The binder covers a surface made mostly of β-strands on a DUF3850 domain-containing protein from Enterococcaceae. In the starting design, its fourth strand runs along the target's N-terminal segment, while its second and third strands lie against a neighbouring, largely hydrophobic patch. Every structure and outcome described here is a computational prediction, and none has been measured.

Target sequence: MKDIRYKNQRIVHDLKIDPRYFRDLELGSKTFEVRKDDRPFRINDMLLLQSFDVKNQEYTGSTVFASVVGIFGRADHEKDYVKEGYVILSIEIIKTRYVMD

Starting design, an 82-residue minibinder: GPPIRVRVTDAEDQTVEVYVADNTVYVVFRNNGELRAFEFELPEDEAYDVDVFFRSEDGDLDLVIIIRNADGEIVVRLEVEQ

Predicted starting complex, target first:
């Protein structure tokens, strides 16, 4: 029997994203998320980003599943570059799912 | 490379999503109100069957994850209680 490497369970933060930013993430031109620091984001947590059309108040069905690999904005010297109460999350995209209209 | 085949069976009021990337399987579901992911790195030199379903246990639904190798042997059996 071959060894199976697995990590224990990880917390997933479920977040809405604008469809325009979903496309940027899918294309790889955007590798970060700017978020209100309103929950205990940690490196190695995961994000489930769900594309949400604010105008129509509905999910499009498209998603990005990603890992948090960095957090910027909590250290005192970082706060000069990020709006108070916000952080920048560096992410590594694991999988995207696109739902065509 | 050899395939990773995934079969997912949802239950009433319980859903699970499975993602596969770079021979790693991620099983994502909401347990006691909290969304969690279970991560399994699978060797690249063999095919795997991944079965994810719910089983009723003492009035609660437990998530069951079974991964079988190409010989049909179970290499992962995980039951997550609520």
């Amino acid at each position: 029997m071959k060894d199976i490497r697995y990590k224990n369970q990880r917390i997933v933060h479920d977040l809405k994203i604008d469809p325009r930013y979903f496309r940027d993430l899918e294309l790889g031109s955007k590798t970060f998320e700017v978020r209100k620091d309103d929950r205990p984001f940690r490196i190695n947590d995961m994000l489930l980003l769900q594309s949400f059309d604010v105008k129509n108040q509905e999910y499009t069905g498209s998603t990005v599943f990603a890992s948090v690999v960095g957090i910027f904005g909590r250290a005192d010297h970082e706060k000069d570059y990020v709006k108070e109460g916000y952080v920048i999350l560096s992410i590594e995209i694991i999988k995207t799912r696109y739902v065509m209209d | 490379g050899p395939p990773i085949r995934v079969r997912v069976t949802d239950a009433e009021d319980q859903t699970v999503e499975v993602y596969v990337a770079d021979n790693t399987v991620y099983v994502v579901f909401r347990n006691n109100g909290e969304l969690r992911a279970f991560e399994f790195e699978l060797p690249e030199d063999e095919a795997y069957d991944v079965d994810v379903f719910f089983r009723s246990e003492d009035g609660d639904l437990d998530l069951v994850i079974i991964i079988r190798n190409a010989d049909g042997e179970i290499v992962v059996r995980l039951e997550v209680e609520q």

At the outset, binder residues Leu35, Ala37, Glu39 and Glu41 form backbone hydrogen bonds with target Val12, Arg10, Lys7 and Arg5, respectively. Binder Tyr19, Ala21, Tyr26 and Val28 cover the patch around target Met46, Phe65 and Ile94. All mutations are in the binder, and each is made on the working design, meaning the best one so far.

Trial 1 introduces D49T into the binder, which keeps its predicted affinity for the target. Position 49, on the fifth strand, has no lasting contact with the target as either aspartate or threonine. The salt bridge from binder Glu46 to target Lys2 disappears at no apparent cost. The starting design remains the working design.

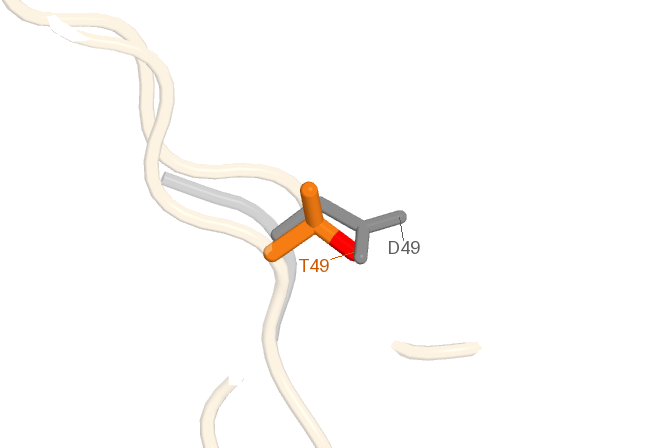
D49T, with no target residue near enough to draw; close-ups show the old side chain in gray, the new one in orange and target residues in blue. Dashes in these pictures mark polar contacts in a single prediction; the description keeps to bonds found in a majority of the models.

With E46K in trial 2, predicted binding comes out about equal to that of the working design. Reversing this loop residue's charge removes its salt bridge to target Lys2. Binder Leu42 also leaves target Ile4, while binder Leu78 meets target Tyr6. The bridge appears dispensable, as exposed ion pairs often are, and the mutation is not kept.

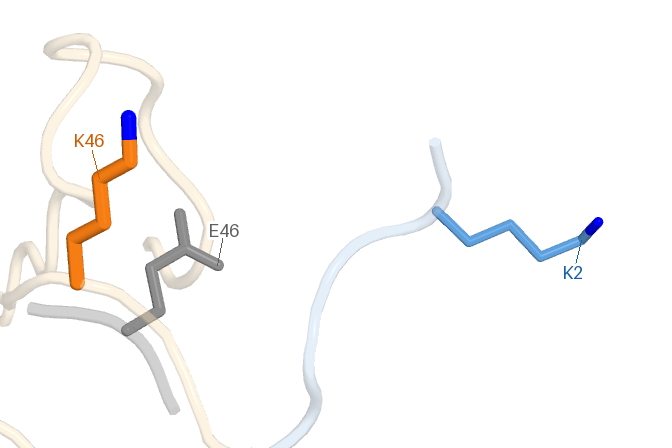
E46K beside target Lys2.

In trial 3, the E39Y variant is predicted to bind far less strongly than the working design. Binder Glu39, on the fourth strand, pairs its backbone with target Lys7 and forms a salt bridge with target Arg10. With tyrosine, the complex cannot be placed reliably, so there are no new contacts to interpret. A bulky ring may fit poorly where a flexible polar chain lay between basic residues. Glu39 stays.

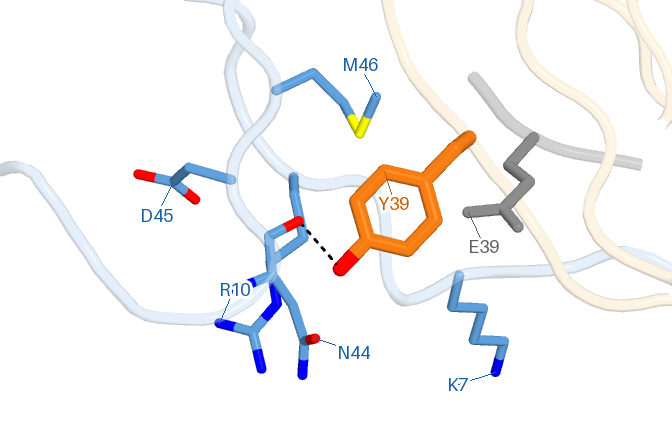
E39Y with target Lys7, Arg10, Asn44, Asp45 and Met46.

Introducing R36V in trial 4 raises the predicted affinity. Binder Arg36, also on the fourth strand, hydrogen-bonds to target Gln9 and lies against both it and target Ile11. Valine keeps only the contact with Gln9, and the Glu46 bridge to target Lys2 drops out. Since contacts are lost, the gain may come from the strand itself: β-branched valine favors the extended backbone that pairing requires. The R36V variant becomes the working design.

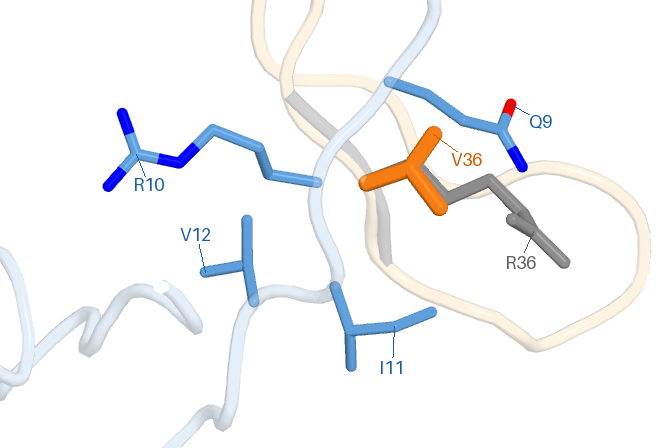
R36V with target Gln9, Arg10, Ile11 and Val12.

With D10R in trial 5, computed binding is about level with the working design. This binder loop position makes no persistent contact with either charge, which probably explains its tolerance. Binder Tyr48 settles against target Ile4 without a clear benefit, and the mutation is set aside.

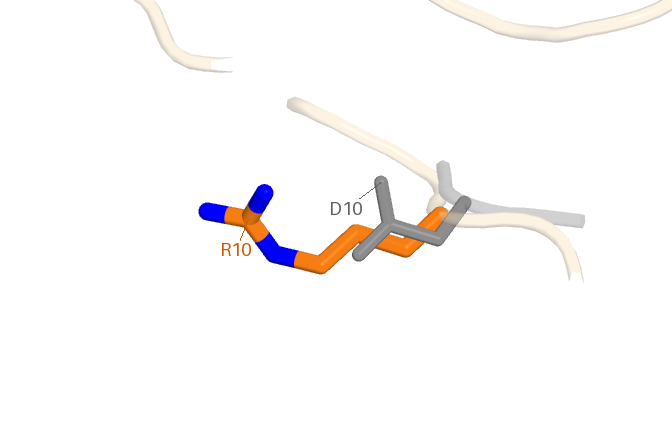
D10R, with no target residue near enough to draw.

The L78M variant of trial 6 seems, in the model, to bind about as strongly as the working design. On the binder's seventh strand, leucine and methionine both rest against target Tyr6. Either nonpolar chain appears adequate beside that ring, and Leu78 stays.

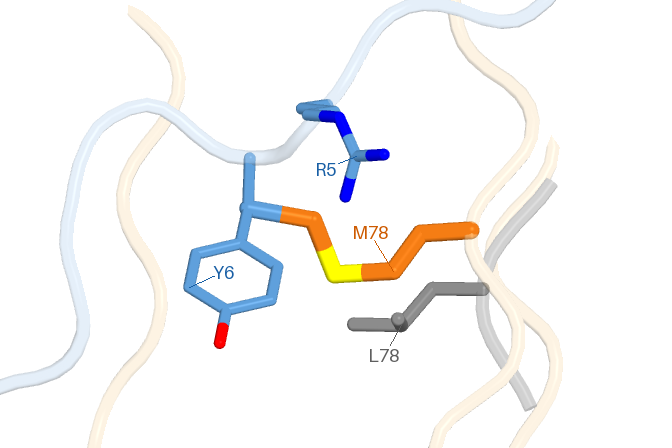
L78M beside target Arg5 and Tyr6.

Introducing Y48W in trial 7 leaves the predicted affinity about where it was. Binder Tyr48, on the fifth strand, has no stable contact in the working design, whereas the larger tryptophan reaches target Ile4. Binder Pro43 also meets target Lys2. Extra contact near the target's N-terminus seems to be worth little here, and the mutation is not kept.

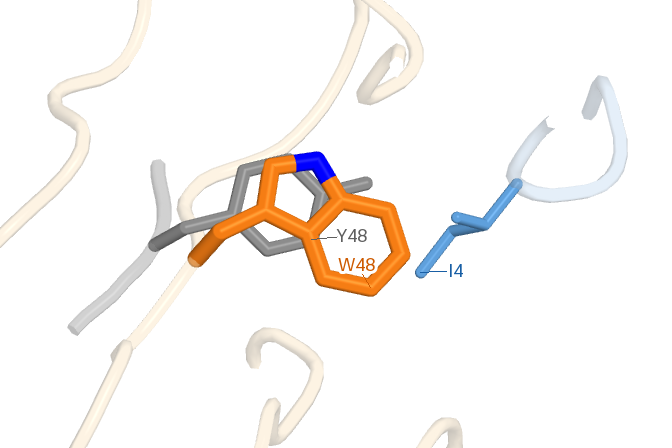
Y48W beside target Ile4.

With E34A in trial 8, modelled binding comes out about equal to that of the working design. Binder Glu34, on the fourth strand, leans on target Ile11, and the short alanine gives up that contact. It is evidently a minor one, and the working design is unchanged.

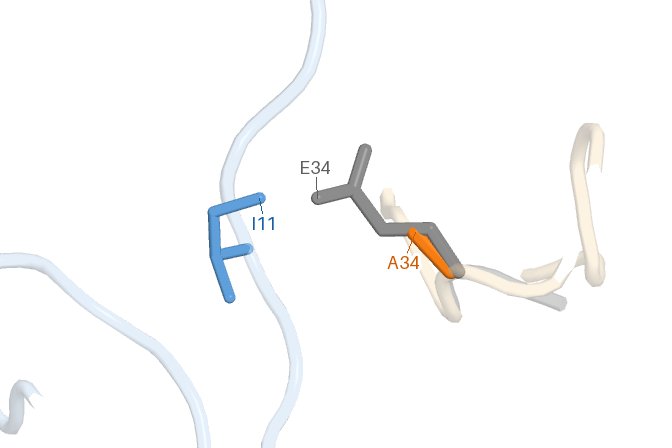
E34A beside target Ile11.

In trial 9, the V36D variant is predicted to bind far less strongly than the working design. Valine's contact with target Gln9 gives way to an aspartate that only grazes target Arg10, Ile11 and Val12. Nearby, binder Glu34 loses target Ile11 and binder Phe38 loses target Gln9. New contacts with target Lys2 and Ile4 do not compensate. Aspartate is a poor strand former and may loosen this stretch of the pairing. Val36 stays.

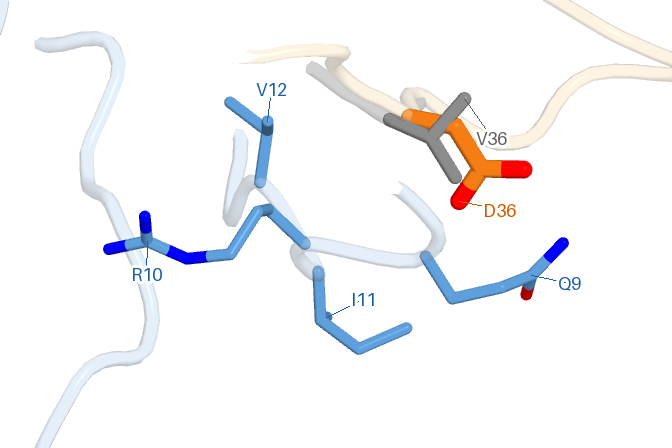
V36D with target Gln9, Arg10, Ile11 and Val12.

Introducing V36K in trial 10 lowers the predicted affinity. Lysine touches target Gln9 just as valine does, and binder Tyr48 gains target Ile4, so the contacts do not explain the loss. Arginine, aspartate and lysine all trail valine here, which suggests that the position prefers a compact, uncharged strand former. Valine is retained.

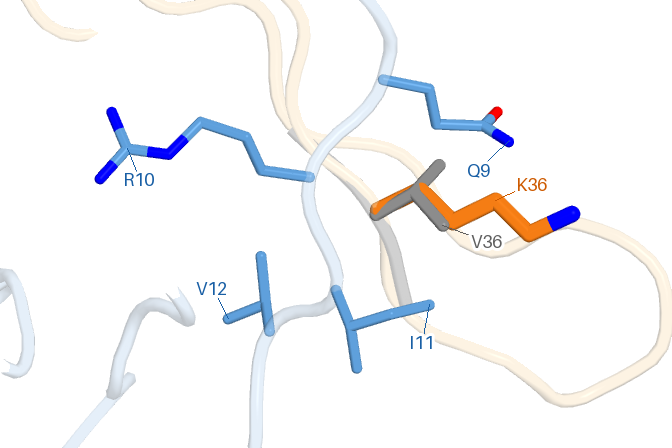
V36K with target Gln9, Arg10, Ile11 and Val12.

With E17R in trial 11, predicted binding is about equal to that of the working design. On the second strand, binder Glu17 forms a salt bridge with target Arg97, while arginine lies against target Tyr98 instead. Binder Val18 moves its backbone hydrogen bond from target Arg97 to Val99, and binder Tyr19 loses target Lys95 and Arg97. Binder Ile4 and Val6 pick up target Arg97 and Val99, respectively. The target's C-terminal end appears to find an alternative arrangement of similar worth. The mutation is not kept.

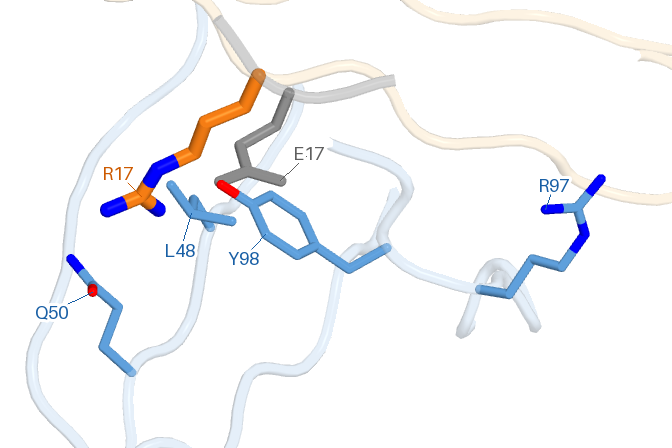
E17R with target Leu48, Gln50, Arg97 and Tyr98.

The E39Q variant of trial 12 is expected to bind about as strongly as the working design. Glutamine preserves the backbone pairing with target Lys7, lies along that residue, and replaces the salt bridge to target Arg10 with a hydrogen bond. A polar chain of glutamate's length thus seems sufficient even without the charge. With nothing gained, Glu39 remains.

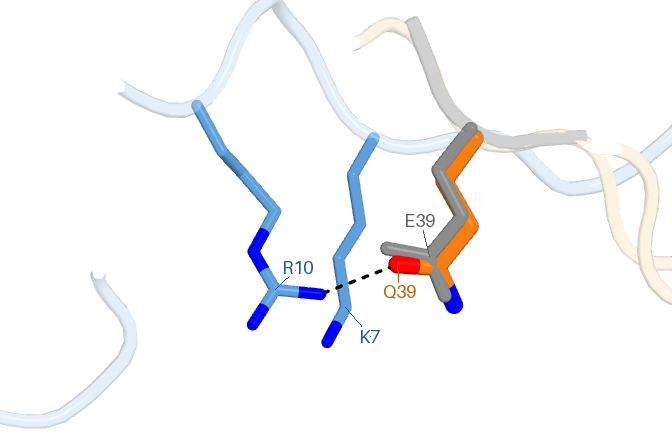
E39Q with target Lys7 and Arg10.

Introducing L35Q in trial 13 sharply lowers the predicted affinity. Binder Leu35 pairs with the backbone of target Val12 and sits against Val12 and Asp14. Glutamine keeps the pairing and the Val12 contact and adds a hydrogen bond to Asp14, while binder Val28 also meets target Val12. The likely cost is placing a polar amide in a sheltered, nonpolar spot, which the new hydrogen bond does not repay. Leu35 stays.

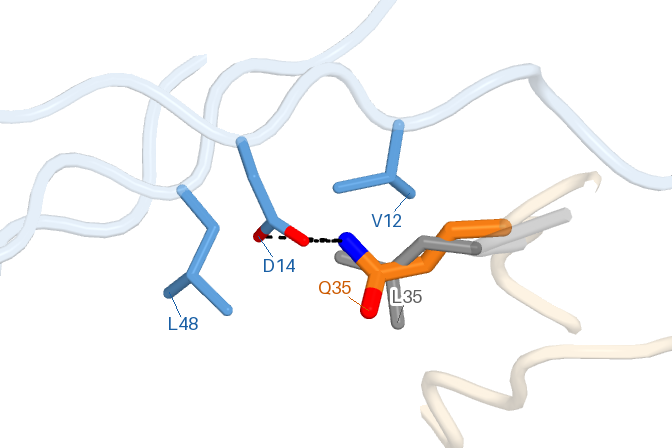
L35Q with target Val12, Asp14 and Leu48.

With Y19F in trial 14, predicted binding comes out stronger than for the working design. On the second strand, binder Tyr19 rests against target Phe65, Lys95 and Arg97. Phenylalanine holds these contacts and adds target Leu48. Removing the hydroxyl probably lets the ring settle into the hydrophobic patch without burying a polar group. The working design now carries R36V/Y19F.

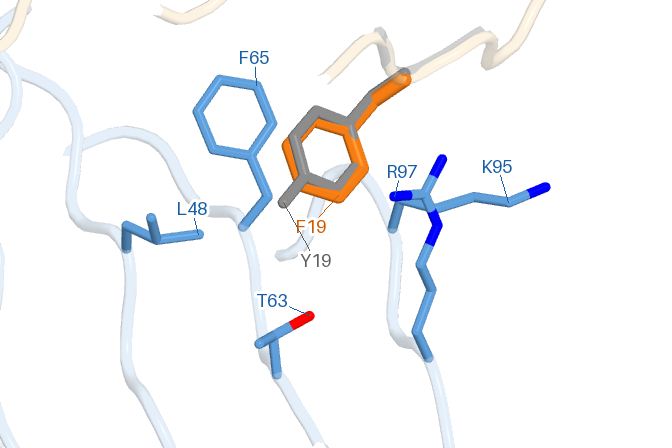
Y19F with target Leu48, Thr63, Phe65, Lys95 and Arg97.

In trial 15, the E17S variant seems, by prediction, to bind about as strongly as the working design. Serine gives up the salt bridge to target Arg97 and forms no lasting contact in its place. Together with E17R, this suggests that the bridge contributes little. The mutation is set aside.

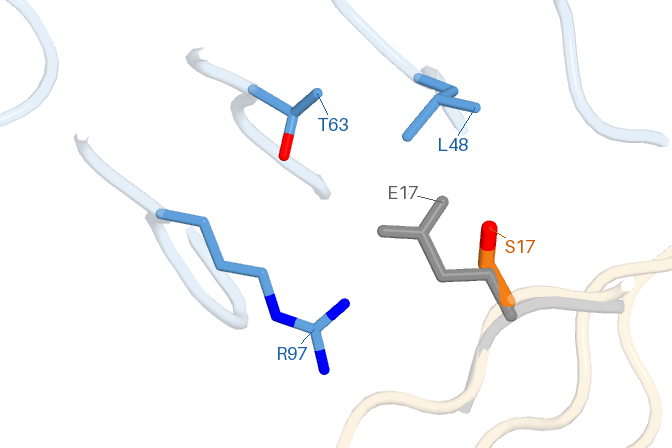
E17S with target Leu48, Thr63 and Arg97.

Introducing V75R in trial 16 raises the predicted affinity. Neither the working design's valine nor the new arginine holds a contact with the target from this seventh-strand position. The differences lie on the fourth strand, where binder Phe38 gains target Tyr6, binder Glu39 gains side-chain contact and a salt bridge with target Lys7, and binder Val36 loses target Gln9. The benefit may be an indirect reseating of the target's N-terminal segment, though the contacts do not show how arginine would cause it. The working design becomes R36V/Y19F/V75R.

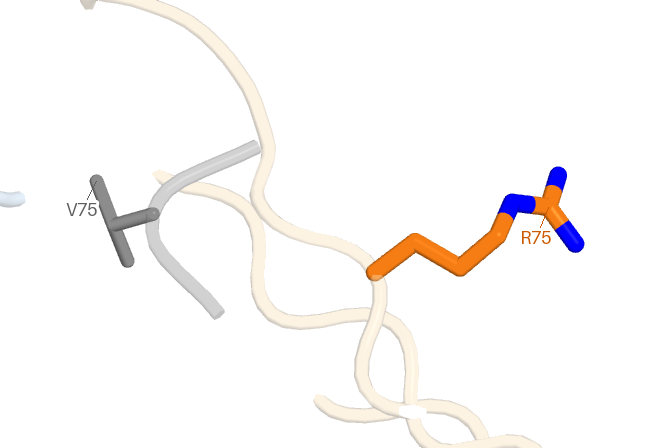
V75R, with the old binder overlaid on the new pose and no target residue near enough to draw.

With E39D in trial 17, computed binding comes out weaker than for the working design. Aspartate keeps the salt bridge to target Arg10 but loses all of glutamate's hold on target Lys7, including the backbone pairing. Flanking binder residues let go too: Phe38 of target Gln9, and Phe40 of target Ile4 and Tyr6. New contacts with target Gln9 and Met1 do not make up for this. Given that glutamine is tolerated, reach and strand preference appear to matter more than charge. Glu39 stays.

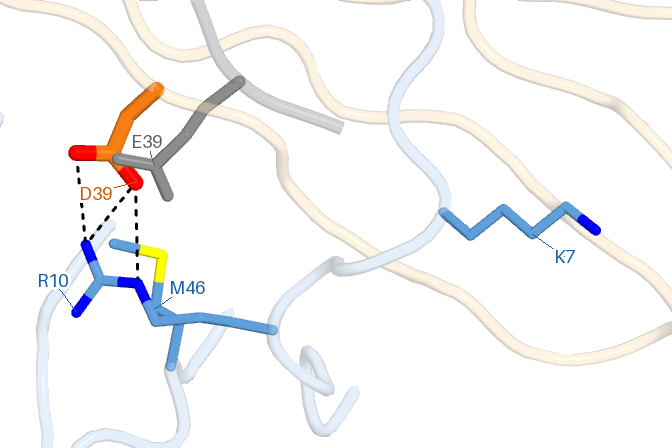
E39D with target Lys7, Arg10 and Met46.

The F38Y variant of trial 18 is predicted to bind about as strongly as the working design. Both rings lie against target Tyr6 and Gln9 from the fourth strand, although binder Val76 loses target Tyr6 in the variant. A hydroxyl seems to make little difference here, unlike at binder position 19, perhaps because it can stay exposed to water. Phe38 is retained.

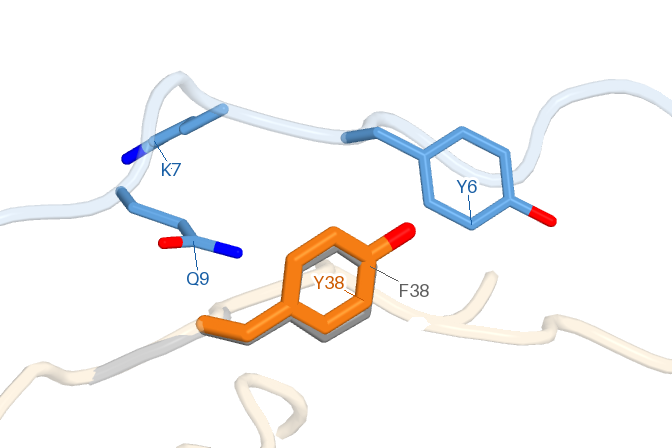
F38Y with target Tyr6, Lys7 and Gln9.

Introducing L78K in trial 19 lowers the predicted affinity. In this working design binder Leu78 only brushes target Gln9, and lysine holds no contact. Binder Val76 loses target Tyr6, and binder Asn69 and Ile74 lose target Met1, while contacts form elsewhere with target Lys2, Lys7 and Gln9. Since methionine is tolerated earlier, a nonpolar residue here may help support the surface that receives the target's N-terminal segment. Leu78 stays.

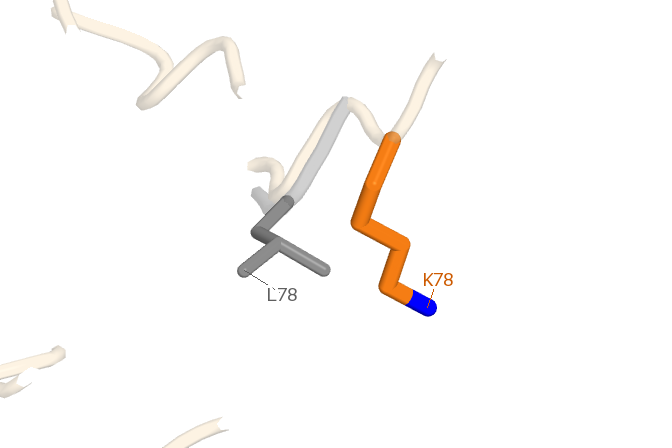
L78K, with the old binder overlaid on the new pose and no target residue near enough to draw.

The best design overall is R36V/Y19F/V75R. It is predicted to bind far more strongly than the starting design, and its interface is modelled with confidence.

Final design: GPPIRVRVTDAEDQTVEVFVADNTVYVVFRNNGELVAFEFELPEDEAYDVDVFFRSEDGDLDLVIIIRNADGEIRVRLEVEQ

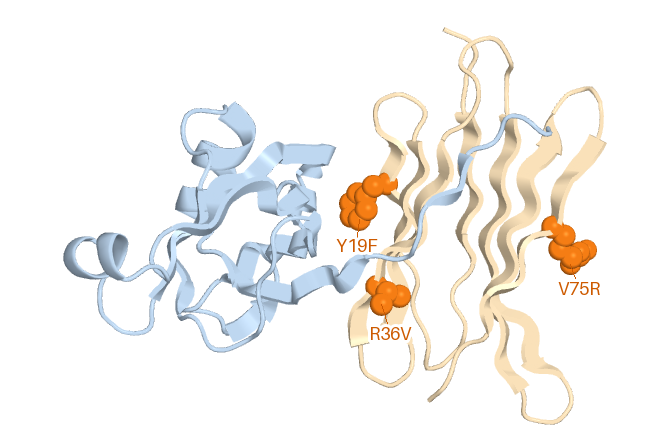
The final complex, with the target in pale blue, the binder in pale orange and side chains that differ from the start as orange spheres.

For this target, the predictions favor a binder strand that pairs with target Arg5, Lys7, Arg10 and Val12. Along it, binder position 35 wants a hydrophobic side chain such as leucine against target Val12, and position 36 does best with valine. Position 38 accepts phenylalanine or tyrosine beside target Tyr6 and Gln9, and position 39 needs the reach of glutamate or glutamine toward target Lys7 and Arg10.

On the hydrophobic patch, the predictions favor phenylalanine at binder position 19, against target Leu48 and Phe65. Binder Ala21, Tyr26 and Val28 cover the rest of the patch, but their alternatives are untested. Arginine at binder position 75 helps for unclear reasons, and position 78 is best left nonpolar.

The mutations to avoid, by these predictions, are glutamine at binder position 35, charged residues at 36 (aspartate above all), tyrosine or aspartate at 39, and lysine at 78. The salt bridges to target Lys2 and Arg97 appear expendable, so the strand pairing and the hydrophobic core of the interface deserve priority.